# Nanobody variants against a MarR-type helix-turn-helix protein

A methionine on one of the target's helices sat in a nest of hydrophobic side chains from the starting nanobody. The target was an HTH MarR-type domain-containing protein from Schmittlotzvirus, possibly just one domain of it. Every structure and binding verdict here came from prediction, with no experiment behind it.

Target sequence: MTVKLTHAQVKCLRAIANTTWGIRLISLNASGFSVTTVMRLSMLGYVNVENALVTLTDKGKEFIRFSVN

Starting nanobody: EVQLVESGGGLVEAGGSLRLSCVASGLTFKDYQVAWFRQVPGQEREFVSHIERSGGIAYYADSVKGRFTISRDNAKNAMYLQMNELKPDDTAVYYCAAFGFPSSSSYYYYPNIFWGQGTQVTVSS

Structure prediction before any mutation:
Amino acid sequence: MTVKLTHAQVKCLRAIANTTWGIRLISLNASGFSVTTVMRLSMLGYVNVENALVTLTDKGKEFIRFSVN
Amino acid sequence: EVQLVESGGGLVEAGGSLRLSCVASGLTFKDYQVAWFRQVPGQEREFVSHIERSGGIAYYADSVKGRFTISRDNAKNAMYLQMNELKPDDTAVYYCAAFGFPSSSSYYYYPNIFWGQGTQVTVSS
Repeated sequence: MTVKLTHAQVKCLRAIANTTWGIRLISLNASGFSVTTVMRLSMLGYVNVENALVTLTDKGKEFIRFSVN
Repeated sequence: EVQLVESGGGLVEAGGSLRLSCVASGLTFKDYQVAWFRQVPGQEREFVSHIERSGGIAYYADSVKGRFTISRDNAKNAMYLQMNELKPDDTAVYYCAAFGFPSSSSYYYYPNIFWGQGTQVTVSS
């Protein structure tokens, strides 16, 4: 029900949300987000990783919409 | 019923190699993202490696890069983890996981995570 994401996970989601078409995993790594962080978000259903492109799922978009900061 | 069955674990000396297998029934691996996780008792499951469902692009935790290689064989409904240069710190129960949704779907995504029962890997010094 309520998922407790770490500070690093939330920041990663917001970085992805600031893109129109998604962001390459290597670009997220260069911004300081580990592969482990991205894959954990994918496992939890917040992001999709396909052809090295990371995009928000509907669950990820919903989380960002209701996360004020 | 969905089953993921890991095999290939065992006891090995430091510096040795093992090859883990994960075979699925009740789901078609090509439609799912698949990954390896590992767990030491009392700790959360740790990401090890992931291979994308469609392209064969692989990802690794920093602690295993250059030593471990993930692969998949969709025709056999299987995923593999080749572990070389094993270290005592690699000792754990290794789990196969499948997650995501079928690639041909237009419905809302929600996470279904299927886990195997795990296979023990023990690396002696």

That methionine, target M43, was contacted by binder F37, F99, I113 and W115. Nearby, binder F47, H50 and Y59 covered target M39, while binder R53 formed a salt bridge with target E50. Numbering is sequential along each chain, not an antibody scheme. All swaps were in the binder, and each variant was compared with the parent sequence, the best design up to that point.

## R53M, Y59W, Y108N and Y109S

Together, R53M, Y59W, Y108N and Y109S were predicted to be harmful, and the variant could not be placed reliably on the target. In CDR2, methionine removed the charge that had paired with target E50, and tryptophan added bulk where Y59 had met target L25, M39 and V49. Either seemed a likelier cause than the CDR3 swaps, whose tyrosines had made no lasting contact.

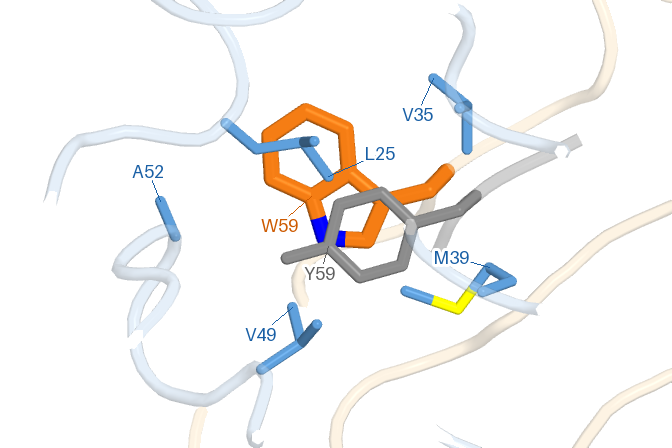
Y59W near target L25, V35, M39, V49 and A52, with the old side chain gray, the new one orange and target residues blue. Only one of the repeated predictions is pictured each time, with dashes for its possible hydrogen bonds; a bond that most other predictions lack is treated as absent in the text.

## A97L, F99E, Y108W and I113V

With A97L, F99E, Y108W and I113V in CDR3, computed binding went down sharply. No dependable pose emerged. F99 had lain against target S42 and M43, I113 against M43, and A97 had grazed that same methionine. A carboxylate is costly to bury in such oily surroundings, making F99E a suspect, though it was not tested alone.

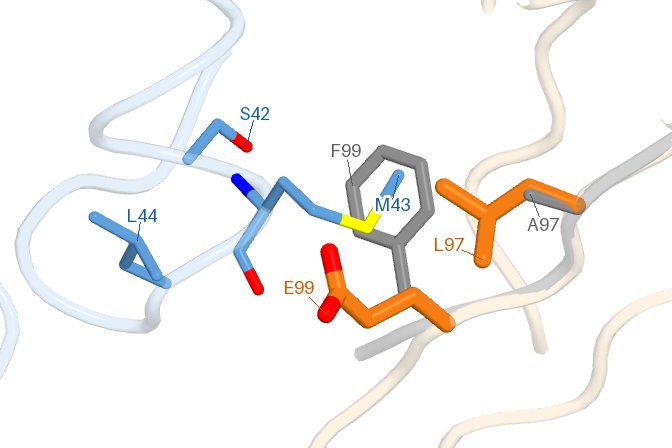
F99E and A97L laid onto the parent's pose beside target S42, M43 and L44.

## I57L

The CDR2 swap I57L was predicted to be harmless and was not kept. Leucine rested on target N51 and A52 just as isoleucine had, and binder E52 picked up packing against N51. This target loop apparently cared little where the side chain branched.

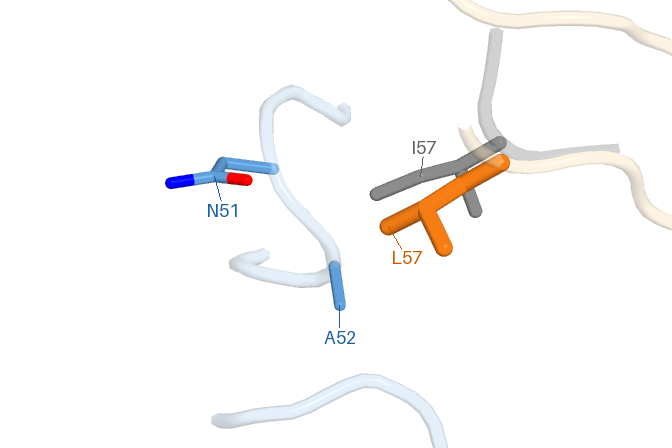
I57L beside target N51 and A52.

## I57L, F99W, F101P and Y110Q

Computed binding went up with I57L, F99W, F101P and Y110Q, and this variant became the parent sequence. W99 preserved phenylalanine's packing on target S42 and M43 and added a hydrogen bond to S42. An indole offers both a broad hydrophobic face and an NH donor, a plausible match for a serine beside a methionine.

L57 kept the old contacts, position 101 stayed off the target, and Q110 newly brushed target L44 and K59. W99 was the most visible explanation, but the gain belonged to the set.

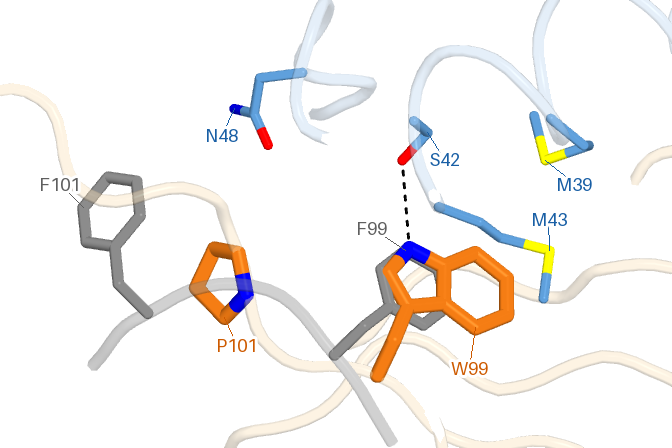
F99W and F101P with target M39, S42, M43 and N48.

## L57F, W99H, P102W and I113L

The combination of L57F, W99H, P102W and I113L was predicted to be very harmful, and left the binding mode unresolved. Histidine offered less surface than W99 to target S42 and M43, while leucine reshaped another contact with M43. Larger rings also replaced L57, beside target N51 and A52, and P102, beside target T57. Lost packing and crowding were both possible.

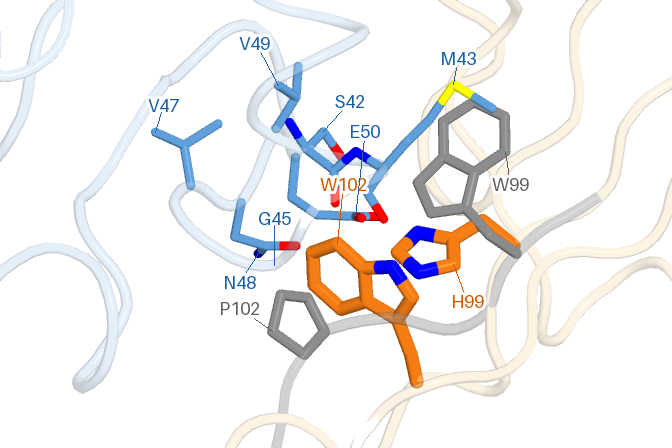
W99H and P102W laid onto the parent's pose, with target residues including S42, M43, N48 and E50.

## E52N, Y108S and I113W

E52N, Y108S and I113W were predicted to be helpful, and all were carried forward. The nanobody shifted on the target. E52 had hydrogen-bonded to the backbone of target N51 and A52, but also sat close to the like-charged target E50. Neutral N52 only skimmed N51, presumably trading those bonds for relief from repulsion.

In CDR3, Y108 had lacked a steady partner, whereas the small S108 lay against target T57 and hydrogen-bonded to target D58, including backbone to backbone. W113 extended isoleucine's coverage of target M43 to S42. In the new pose, binder W99 bonded to the backbone of target V49 instead of S42, and binder L57 lost its packing. No single swap could be credited.

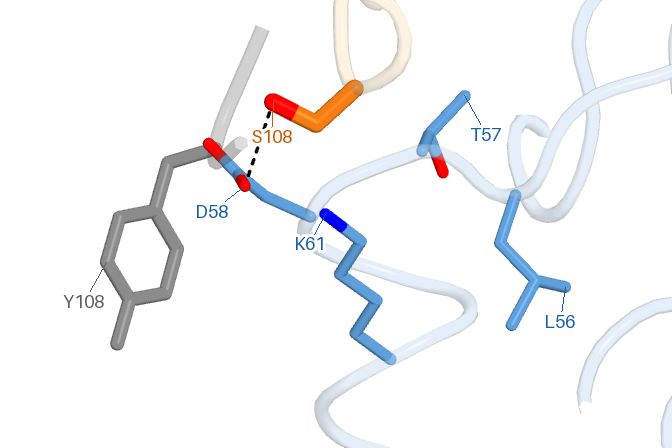
Y108S near target L56, T57, D58 and K61, with the old binder laid onto the new pose.

## P102Q

P102Q left computed binding about level and was set aside. This CDR3 proline had only grazed target E50, and glutamine found no steady partner. Binder S108 stopped packing on target T57 at no evident cost.

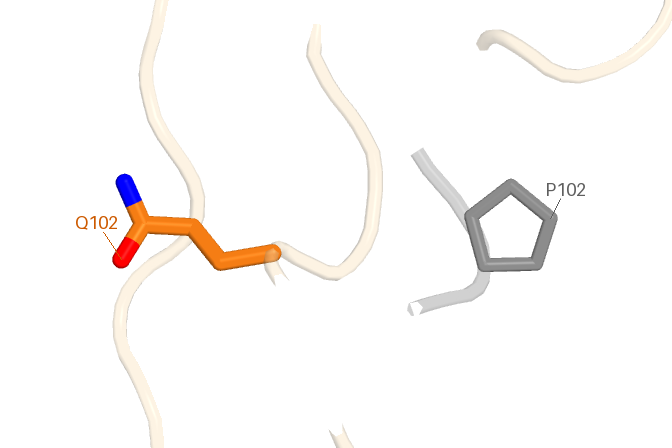
P102Q, with the old binder laid onto the new pose and no target residue close enough to draw.

## Y59D, Y107H, Q110T and P111K

After Y59D, Y107H, Q110T and P111K, computed binding went down steeply, with no trustworthy pose. Aspartate put a charge where Y59 had covered hydrophobic target L25 and V35, probably a poor match. The CDR3 swaps also replaced engaged residues: Y107 had rested on target W21, L53 and T55, Q110 on target G45 and T57, and P111 on target N48.

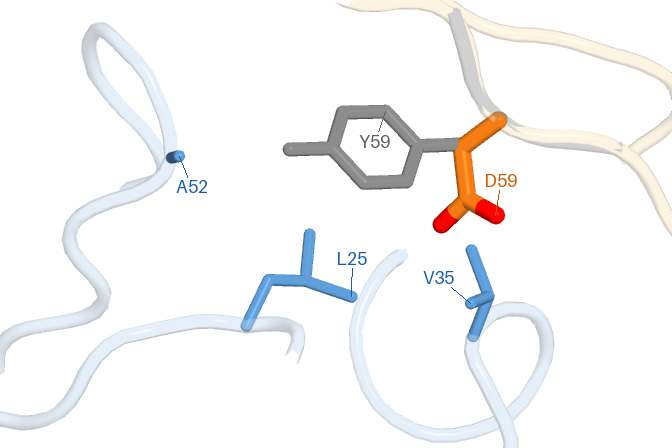
Y59D laid onto the parent's pose near target L25, V35 and A52.

## L57V

L57V was predicted to be harmless, and the parent sequence stayed. Leucine had by now only a glancing contact with target A52, and the shorter valine had none that lasted, so little was at stake. Elsewhere, the backbone of binder R45 gained a hydrogen bond to target R40.

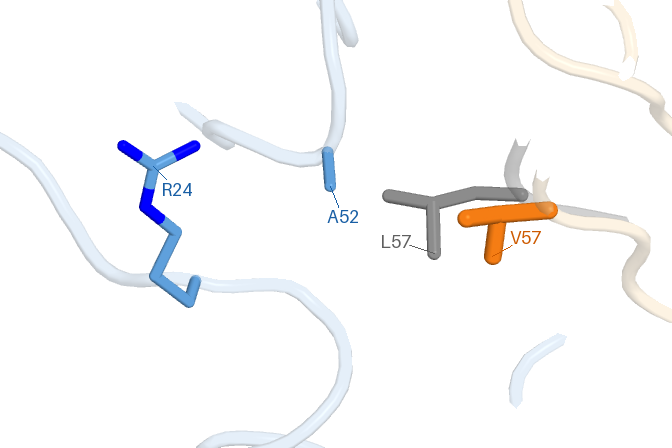
L57V with target R24 and A52.

## N52D, L57N, Q110E and P111R

N52D, L57N, Q110E and P111R lowered computed binding. R111 added a hydrogen bond to proline's packing on target N48, but E110 lost glutamine's hold on target G45 and T57, and binder Y107 lost its backbone bond to target T55. D52 still brushed target N51, while N57 made no steady contact. The new bond apparently did not offset losses elsewhere in CDR3.

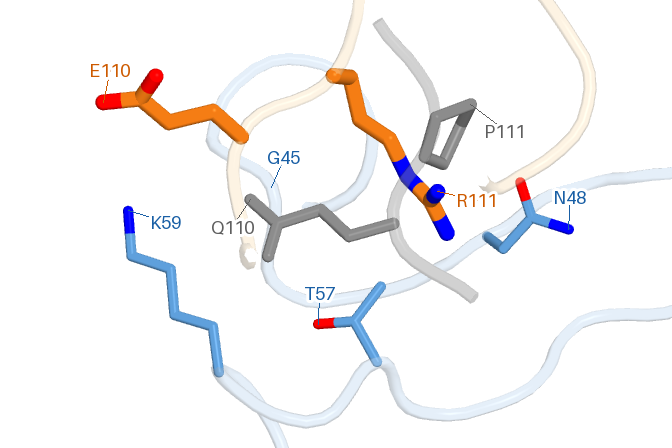
P111R and Q110E with target G45, N48, T57 and K59.

## Y59F

On its own, Y59F was predicted to be helpful, and it entered the parent sequence. Tyrosine had packed on target L25 and V35; phenylalanine kept those and also reached target I26 and A52. Binder N52 gained a hydrogen bond to target N51. Removing the hydroxyl probably let the ring settle into this hydrophobic patch without burying a polar group.

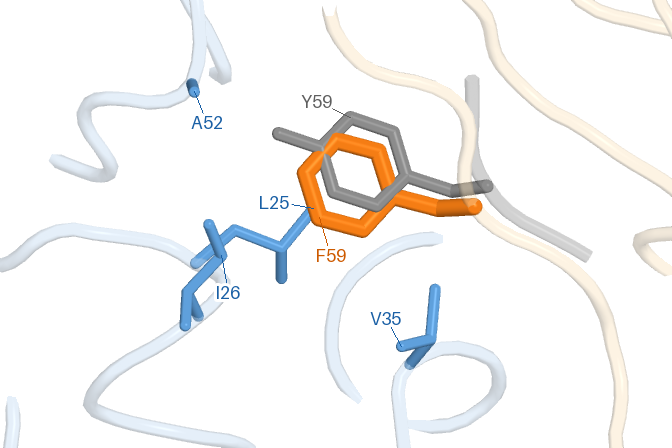
Y59F against target L25, I26, V35 and A52.

## F59L

Computed binding went down with F59L. Leucine held on to target L25 and V35 but missed I26 and A52. Hydrogen bonds also rearranged, with binder W99 losing target V49 and binder Q33 moving there from target N51. Being hydrophobic was evidently not enough: the patch seemed to prefer the reach of a flat ring.

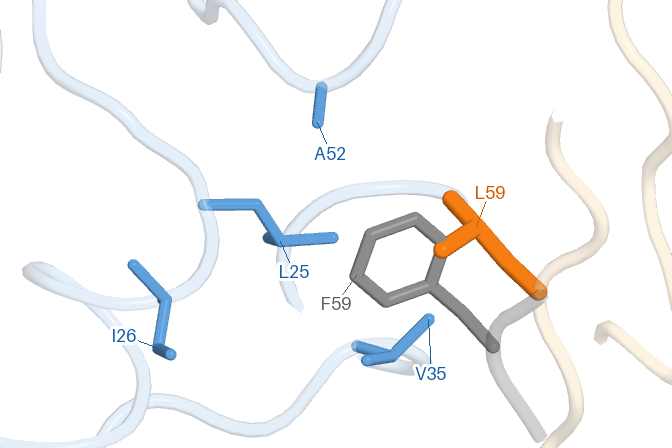
F59L against target L25, I26, V35 and A52.

## R53V, Y107V and S108R

R53V, Y107V and S108R were predicted to be strongly harmful, and the pose moved. V53 merely brushed target N51 where arginine had paired with target E50. V107 lay on target D58 and E62 instead of W21, and R108 kept none of serine's hydrogen bonds to target D58 and K61. Arginine might seem a natural partner for D58, but perhaps it was too long for so close an approach. The framework salt bridge from binder E44 to target R40 also disappeared.

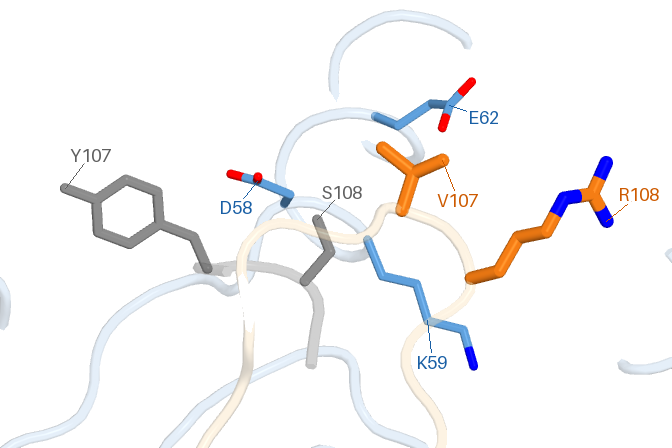
Y107V and S108R near target D58, K59 and E62, with the old binder laid onto the new pose.

## Y109Q

Y109Q made no real difference to computed binding and was not adopted. The CDR3 tyrosine had skimmed target N48 and T57, and glutamine skimmed T57 and D58. Binder S108 lost a hydrogen bond to target D58, suggesting that this bond alone was dispensable.

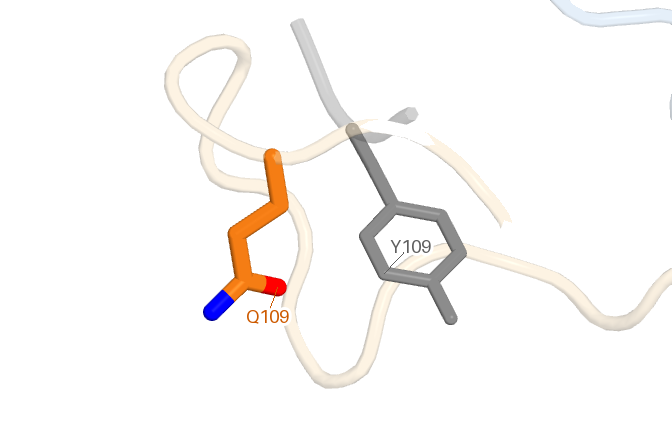
Y109Q, with the old binder laid onto the new pose and no target residue near enough to show.

## R53F, Q110R and P111F

For R53F, Q110R and P111F, computed binding went down a long way. F53 packed on target N51 but could not replace the salt bridge to target E50, and R110 left target G45 and T57. F111 kept proline's contact with target N48 and added T57, yet the extra aromatic packing did not rescue the set.

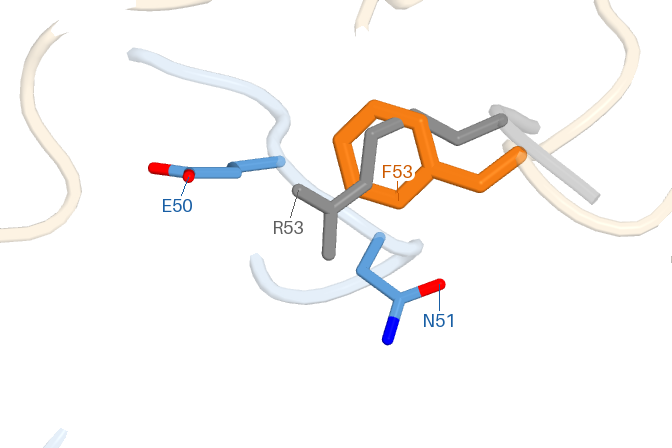
R53F beside target E50 and N51.

## Q33K, F59L, S108Q and Y109M

A large drop in computed binding followed Q33K, F59L, S108Q and Y109M, and no convincing pose was found. Q33 in CDR1 had packed on target E50 and bonded to the backbone of target N51, a fit that lysine might not reproduce despite its complementary charge. Glutamine replaced the compact S108 beside target D58 and K61, while Y109 had little contact to lose. F59L had already been unfavorable alone.

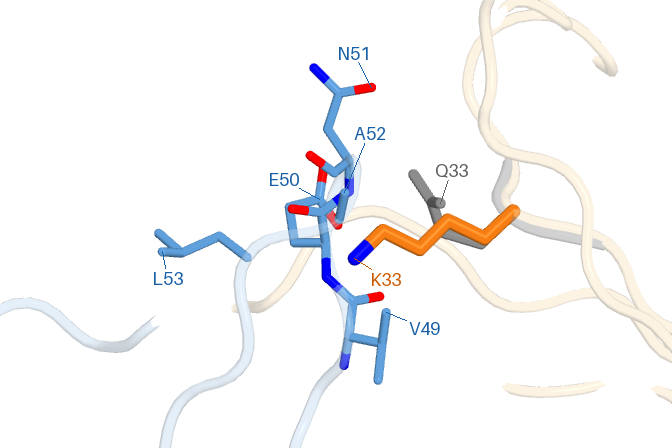
Q33K laid onto the parent's pose near target V49, E50, N51, A52 and L53.

## P111E

The single CDR3 swap P111E was predicted to be harmful. Proline had rested on target N48, whereas glutamate made no stable contact. Binder Y109 gained packing on target K59, and binder S108 lost a bond to target D58. Proline may have helped both through its own packing and by restraining the loop.

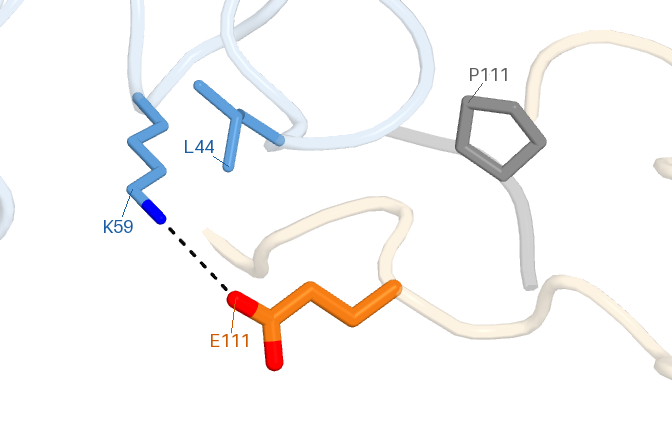
P111E with target L44 and K59, the old binder laid onto the new pose.

## N52W, L57W and Q110R

N52W, L57W and Q110R sent computed binding down markedly. The CDR2 tryptophans did find contacts: W52 kept a hydrogen bond to target N51 and packed on N51 and A52, while W57 firmed up leucine's faint contact with target I26. However, binder R53 lost its salt bridge to target E50, and R110 left target G45 and T57 to sit near the like-charged target K59. Poorer electrostatics may have outweighed the added packing.

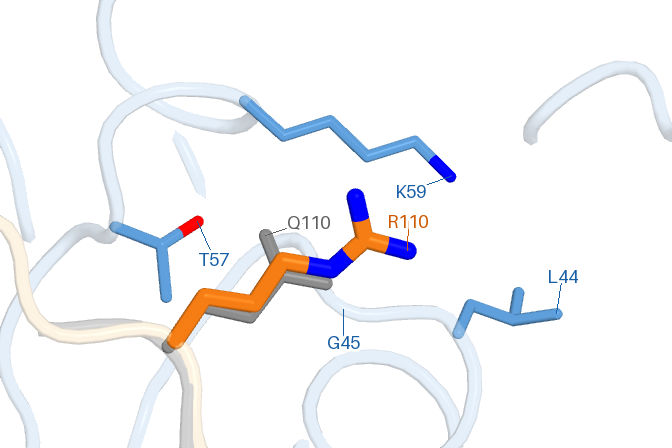
Q110R with target L44, G45, T57 and K59.

## Q33L, R53Y, F59L and Y107F

The variant carrying Q33L, R53Y, F59L and Y107F was predicted to be severely harmful, and its placement was uncertain. It removed the polar side chain that had bonded to target N51, the charge facing target E50 and the ring on the target L25 patch. Y107F retained a ring that could face target W21, but its own effect could not be separated.

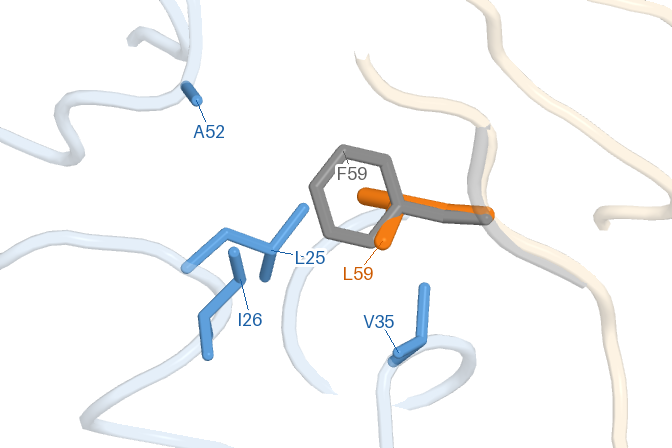
F59L laid onto the parent's pose near target L25, I26, V35 and A52.

## The resulting design and the target's preferences

The best design overall was the Y59F variant, which also carried E52N, I57L, F99W, F101P, Y108S, Y110Q and I113W. Its computed binding was far above that of the start, with moderate confidence in the modelled interface.

Final nanobody: EVQLVESGGGLVEAGGSLRLSCVASGLTFKDYQVAWFRQVPGQEREFVSHINRSGGLAFYADSVKGRFTISRDNAKNAMYLQMNELKPDDTAVYYCAAWGPPSSSSYSYQPNWFWGQGTQVTVSS

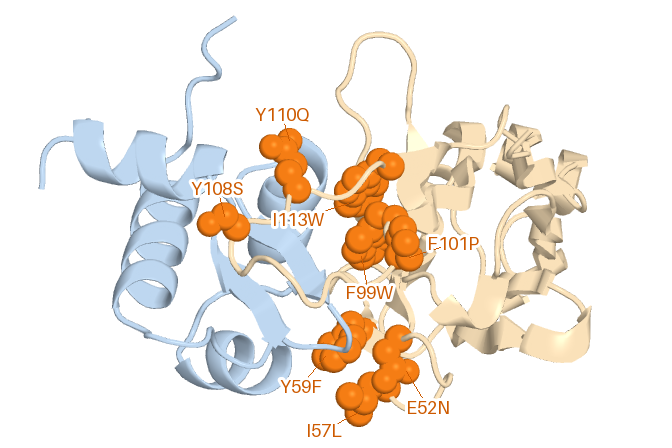
The whole final complex, with the target pale blue, the binder pale orange and side chains differing from the start as orange spheres.

The predictions favored aromatic cover for the target's hydrophobic helical surface: binder F37, W113 and W115 on target M43, and binder F47, H50 and W99 on target M39. The clearest single preference was at binder position 59, where phenylalanine beat both tyrosine and leucine against target L25, I26, V35 and A52.

Around that core, the predictions favored matched polar partners, although this evidence came from combined swaps and the final pose. Binder R53 paired with target E50, binder E44 with target R40, and neutral binder Q33 and N52 bonded to target N51. In CDR3, the preferred arrangement put the Y107 ring on target W21, a small S108 at target D58 and K61, and an uncharged Q110 on target G45 and T57. Proline at binder 111, against target N48, outperformed glutamate in a direct comparison.

Binder positions 57, 102 and 109 tolerated the single swaps tried. The predictions argued against giving up the R53 salt bridge, putting charges on the hydrophobic patches or at binder positions 110 and 111, and adding bulk at the expense of existing polar contacts.